Designing a minibinder against a Sneathia zinc-binding domain protein

The target was a transposase-like zinc-binding domain-containing protein from an uncultured Sneathia species, possibly just one domain of it.

Target sequence: MEEKAIDKYLALNKEDQKSIYDNMLEEYVKKVRVCFFCKSRKIKKNGKQYNIQRFICLKCSKTFAVSTLPPQNKLKKYISLYIKEYDIKKISDILNVSPKQQFQWRTKFIDEINKIYEN

Starting minibinder, 66 residues: MSVTLNKKQAEKLIKKAIKYAESVDLGGMPIYIPGDPNDDHVQLTFEFDEKYEKAFEKIIDYIKKQ

The site centred on an exposed target strand running through Ala65, Ser67 and Leu69, with which the binder's second strand paired. Around it lay the target's aromatic Phe36, Phe37 and Tyr50 and its basic Arg54, Lys74 and Lys77. All structures and binding effects described here were computed rather than measured.

The first mutant, K51E, reversed a charge in the binder's second helix, where the lysine grazed target Asn96. It was predicted to destabilize the complex severely. No reliable binding arrangement emerged, and so faint an original contact does not explain the loss.

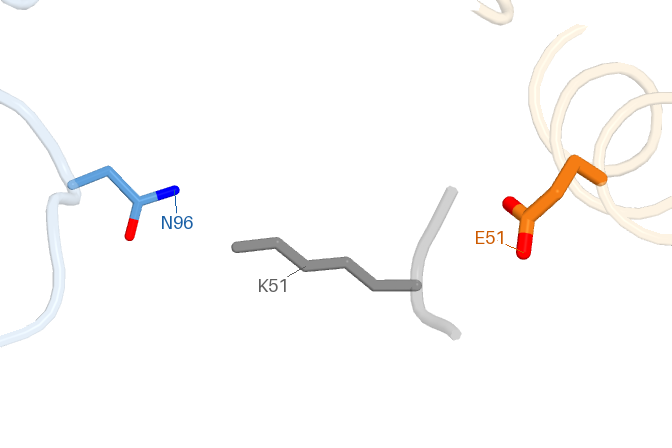
K51E laid onto the earlier pose near target Asn96, with the old side chain gray, the new one orange and target residues blue. Each close-up shows one of several predicted models, with close polar atoms joined by dashes; the text goes by what most predictions agree on, which may be fewer bonds.

Y32L replaced a second-strand tyrosine that rested against target Phe36 and Val66. Strong destabilization was predicted, and the binder could not be placed with confidence. Leucine probably could not cover this hydrophobic patch as the broad ring had.

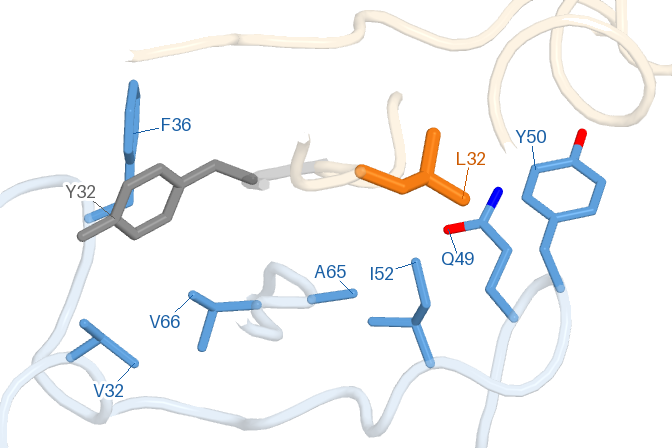
Y32L laid onto the earlier pose, with target residues including Val32, Phe36 and Val66.

In the binder's first helix, A10L enlarged an alanine lying against target Tyr50. This was predicted to destabilize the complex greatly. With no dependable structure to inspect, crowding of the tyrosine is only a plausible explanation.

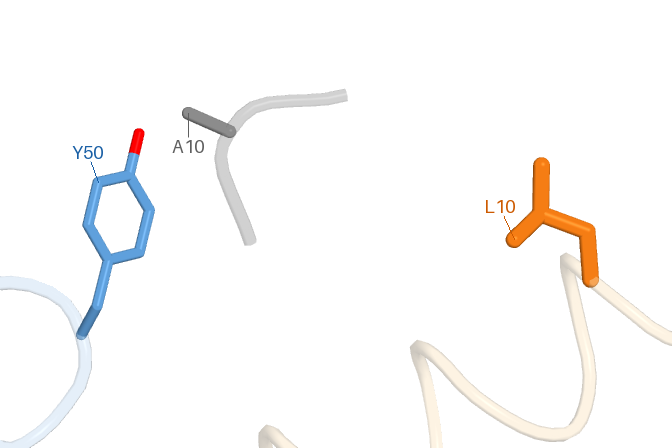
A10L laid onto the earlier pose beside target Tyr50.

I33Y altered a second-strand residue that touched target Gln49, Tyr50 and Ala65 and hydrogen-bonded through its backbone to Arg54 and Ala65. The prediction was a far less stable complex of uncertain geometry. A long aromatic side chain may not fit there without prying the paired strands apart.

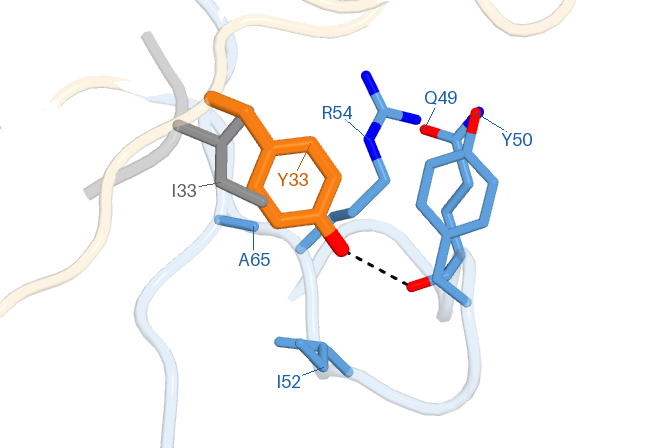
I33Y among target Gln49, Tyr50, Ile52, Arg54 and Ala65.

K7L+G35I changed two binder residues whose backbones made hydrogen bonds, helical Lys7 to target Tyr50 and loop Gly35 to target Arg54. Together they were predicted to destabilize the complex sharply, leaving no convincing pose. A branched residue may have strained the glycine loop, but neither replacement was tested alone.

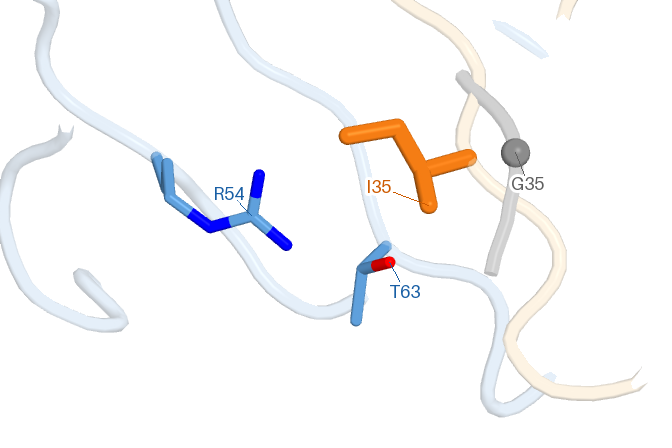
G35I near target Arg54 and Thr63.

E11V shortened a first-helix glutamate that leaned on target Tyr50. Predicted stability fell steeply, and the binding mode became uncertain. Valine has less reach and favors helices poorly, either of which could have mattered.

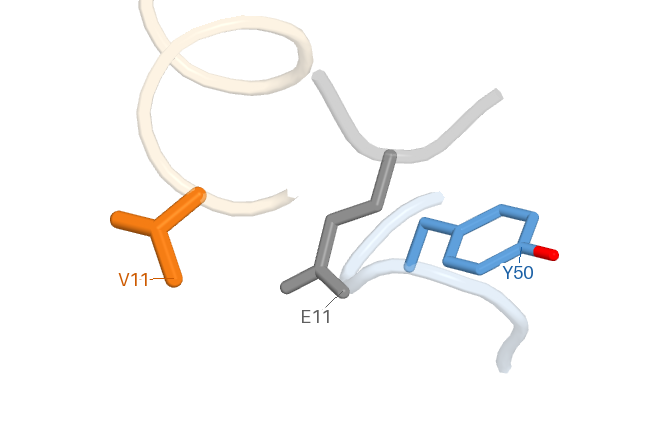
E11V laid onto the earlier pose next to target Tyr50.

L26D+V42Y replaced a loop leucine that skimmed target Leu69, Pro70 and Lys74, and a third-strand valine that contacted target Tyr50. The pair was predicted to be strongly destabilizing. No trustworthy pose resulted, so the effects of the new charge and the added bulk could not be separated.

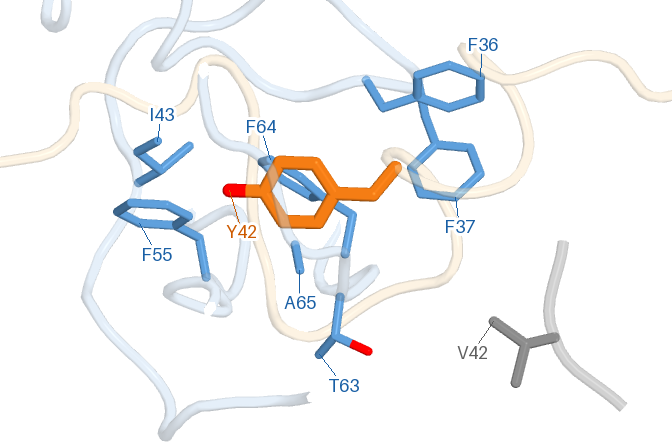
V42Y laid onto the earlier pose, with target residues including Phe36, Phe37 and Phe64.

L26E put glutamate in place of that same loosely engaged leucine. It was predicted to stabilize the complex, and this mutant displaced the starting design as the current lead. The glutamate only brushed target Tyr28 and Pro71, which explains little, though an acid may have suited the neighborhood of target Lys74.

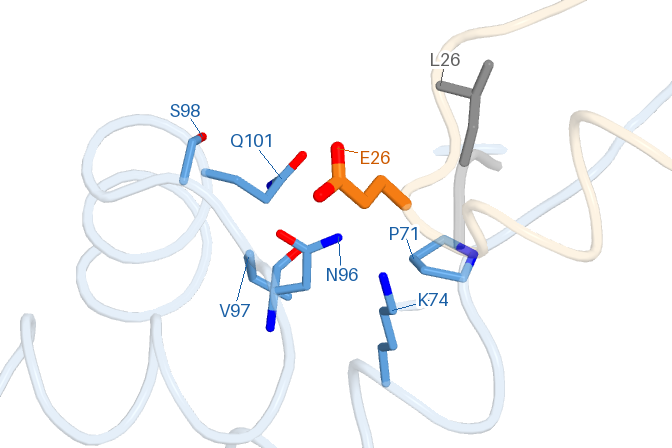
L26E with the old binder laid onto the new pose, near target Pro71, Lys74 and Gln101.

P30I exchanged a second-strand proline that sat against target Val32. The modelled complex became more stable, and the replacement joined Glu26 in the current lead. Isoleucine kept the Val32 contact, while the backbone of binder Met29 gained a hydrogen bond to target Thr68 and that of Gly35 lost one to target Thr63. Isoleucine favors strands, so it probably made the pairing more regular.

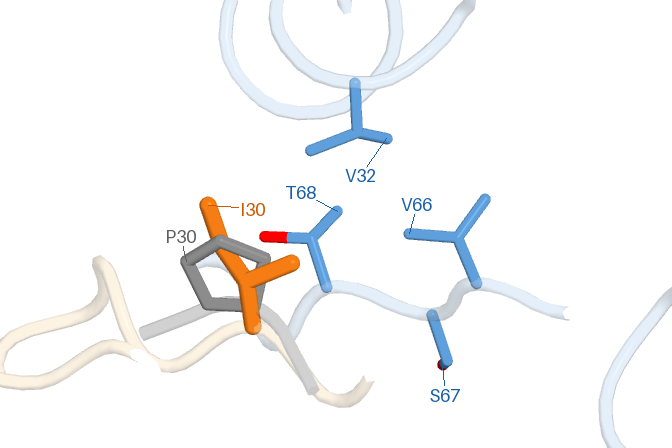
P30I beside target Val32, Val66, Ser67 and Thr68.

E26M+G27E changed adjacent loop residues. In the current lead's model, Glu26 formed a salt bridge with target Lys74, while Gly27 lightly touched target Tyr28 and Leu69 through Pro71. The combination was predicted to stabilize the complex, and both replacements were carried forward. Met26 hardly engaged the target, but Glu27 took over the salt bridge, lay against target Val97, Gln101 and Trp105, and hydrogen-bonded through its backbone to Tyr28. Binder Lys51 gained a hydrogen bond to target Asn96, though it also approached the like-charged Lys74, and binder Val24 and Asp25 lost some contacts. The newly occupied patch is a likely source of the gain, but the result belongs to the pair.

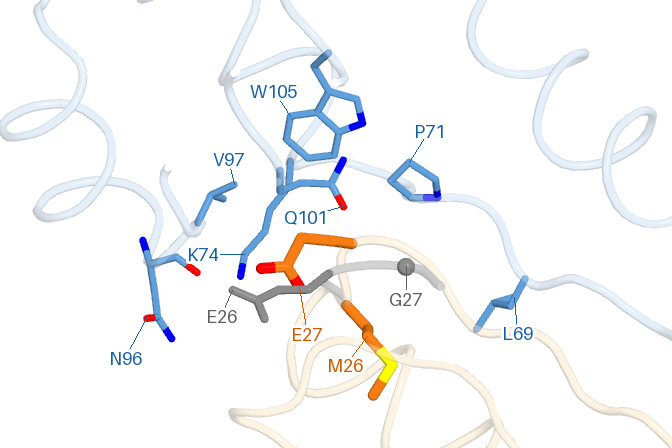
E26M+G27E with target residues including Lys74, Val97, Gln101 and Trp105.

E27Q removed the charge from the glutamate that met target Lys74 and the Trp105 patch. A large loss of stability was predicted. Glutamine left the patch for target Pro71 and Asn73, hydrogen-bonding to the backbone of Gln72 through Lys74, and binder Lys51 lost its bond to Asn96. Since the two side chains are similar in size, charge probably helped to position this one.

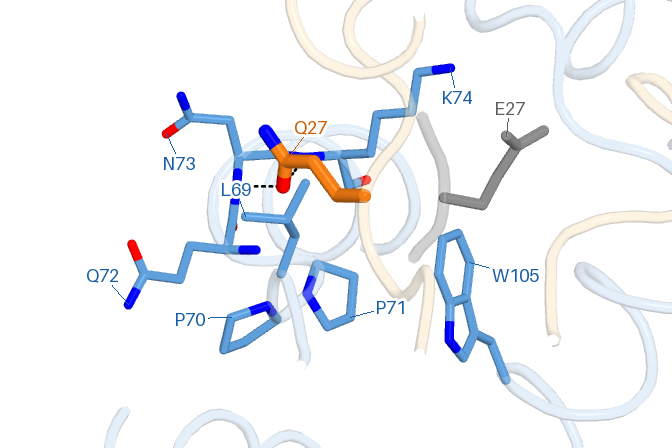
E27Q near target Pro71, Gln72, Asn73, Lys74 and Trp105.

G28Q+P34W enlarged two loop residues, a glycine that grazed target Tyr28 and Leu69 through Pro71, and a proline seated on target Phe36 and Phe37. This mutant was predicted to destabilize the complex markedly. Glutamine reached Tyr28 and tryptophan met both phenylalanines, but the binder shifted, separating its Glu27 from target Trp105. Bulk at either position may have displaced it.

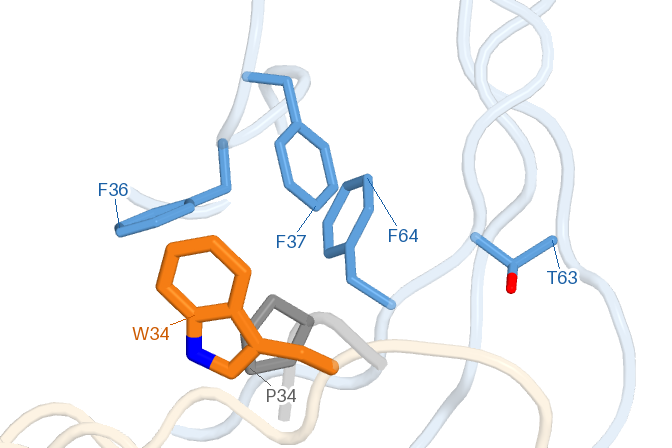
P34W with target Phe36, Phe37, Thr63 and Phe64.

D36A+D49E replaced two loop aspartates that made only glancing contact with target Arg54 and Ser98, respectively. The computed complex was much less stable. Ala36 stayed marginal and Glu49 found no consistent partner, while binder Glu27 lost target Trp105 and binder Lys51 lost its bond to target Asn96. One or both aspartates may have helped indirectly by shaping the loops.

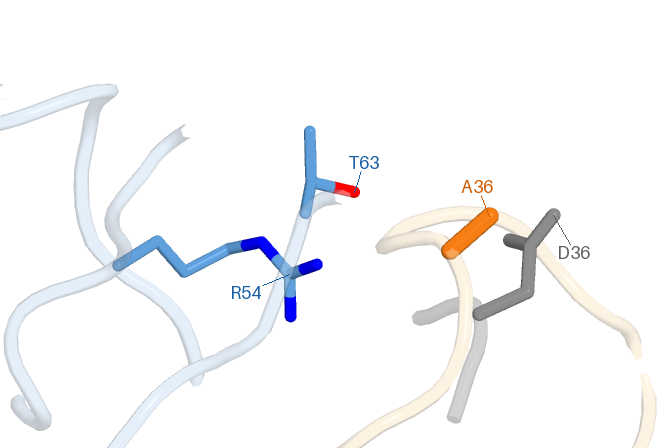
D36A beside target Arg54 and Thr63.

M29A trimmed a second-strand methionine that lay against target Leu69 and made backbone hydrogen bonds to Thr68 and Leu69. The replacement was predicted to destabilize the complex substantially. Alanine retained the Leu69 interactions but not the Thr68 bond. The binder's first helix gained contacts with target Leu69 and Pro70, while its Asp25 and Glu27 lost bonds to target Lys74, suggesting that methionine had braced the loop.

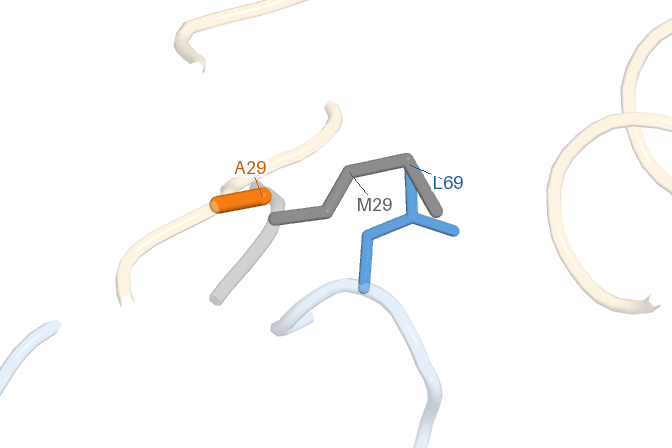
M29A at target Leu69, with the old binder laid onto the new pose.

E11Y+D25E changed the helical glutamate beside target Tyr50 and a loop aspartate that hydrogen-bonded to the backbone of target Asn73 and Lys74. Predicted stability was essentially unchanged, and the current lead was retained. Tyr11 preserved the Tyr50 contact, and Glu25 formed a salt bridge with target Lys77 as binder Glu27 lost its own with Lys74. Gains and losses may have cancelled.

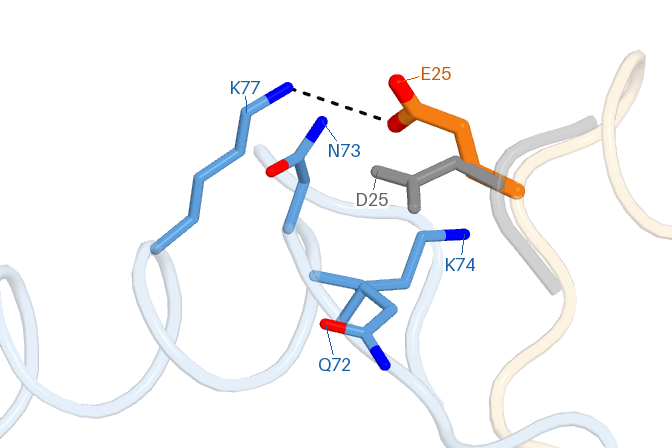
D25E near target Gln72, Asn73, Lys74 and Lys77.

I33V+P34A shrank the isoleucine touching target Gln49, Tyr50 and Ala65 and the proline touching target Phe36 and Phe37. The pair was predicted to destabilize the complex. Strand pairing with Ala65 survived, but valine no longer reached Gln49 and alanine no longer reached Phe36. Looser packing at either site probably accounted for the decline.

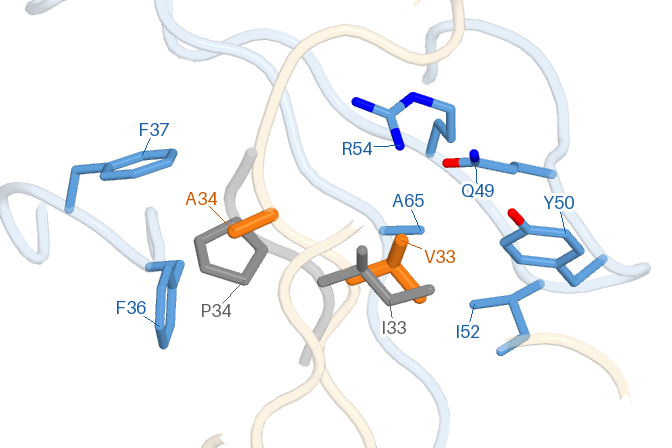
I33V+P34A with target residues including Phe36, Phe37, Gln49, Tyr50 and Ala65.

G35W replaced the loop glycine whose backbone bonded to target Arg54. Severe destabilization was predicted. Tryptophan contacted target Gln49, but the Arg54 bond disappeared. Together with the earlier mutant containing G35I, this suggested that the loop needed glycine's small size or backbone freedom.

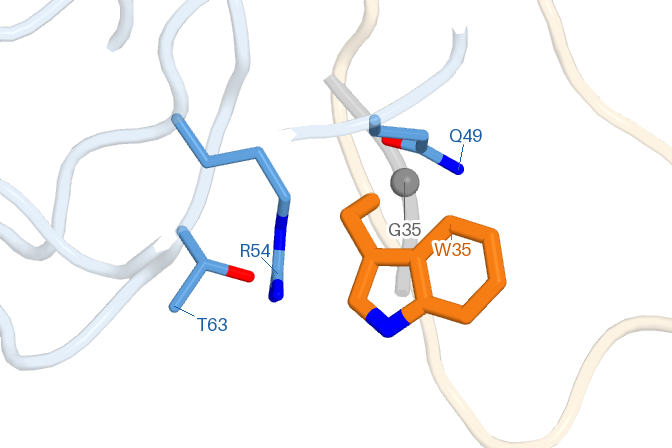
G35W near target Gln49, Arg54 and Thr63.

E27M put a hydrophobic chain in place of the glutamate that engaged target Tyr28, Lys74 and the Trp105 patch. It was predicted to destabilize the complex greatly. Methionine touched target Pro71, Lys74, Gln101 and Trp105, but lacked the salt bridge and Tyr28 bond, and binder Asp25 and Met29 also lost contacts. As with glutamine, a neutral chain of similar length apparently could not hold the loop in the same way.

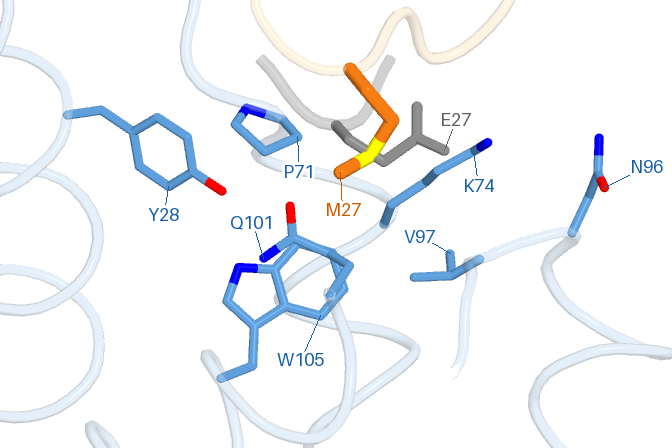
E27M among target Tyr28, Pro71, Lys74, Gln101 and Trp105.

The best design overall carried L26M+G27E+P30I relative to the start, a combination predicted to stabilize the complex greatly, and its interface was modelled with confidence.

Final sequence: MSVTLNKKQAEKLIKKAIKYAESVDMEGMIIYIPGDPNDDHVQLTFEFDEKYEKAFEKIIDYIKKQ

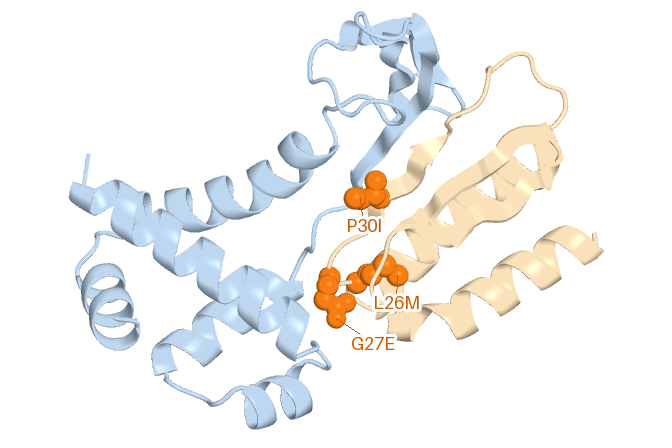
The whole final complex, with the target pale blue, the binder pale orange and side chains that differ from the start as orange spheres.

For this target, the predictions favor a binder strand, residues 29 to 33, paired with target Ala65 through Leu69. Its preferred side chains were methionine at 29 against target Leu69, strand-forming isoleucine at 30 against Val32, an aromatic ring at 32 over Phe36 and Val66, and isoleucine at 33 beside Gln49 and Tyr50. Before the strand, they favor glutamate at binder position 27, facing target Lys74 and Trp105, while position 26 appeared more permissive. After it, they favor proline at 34 on the target's two phenylalanines and glycine at 35 beside its Arg54.

Around target Tyr50, the models preferred a small residue at binder position 10 and a longer one than valine at 11. They argue against neutralizing binder Glu27, reversing the charge of Lys51, shortening Met29, adding bulk at 33 or 35, or changing Asp36 and Asp49 together, however slight their direct contacts appear.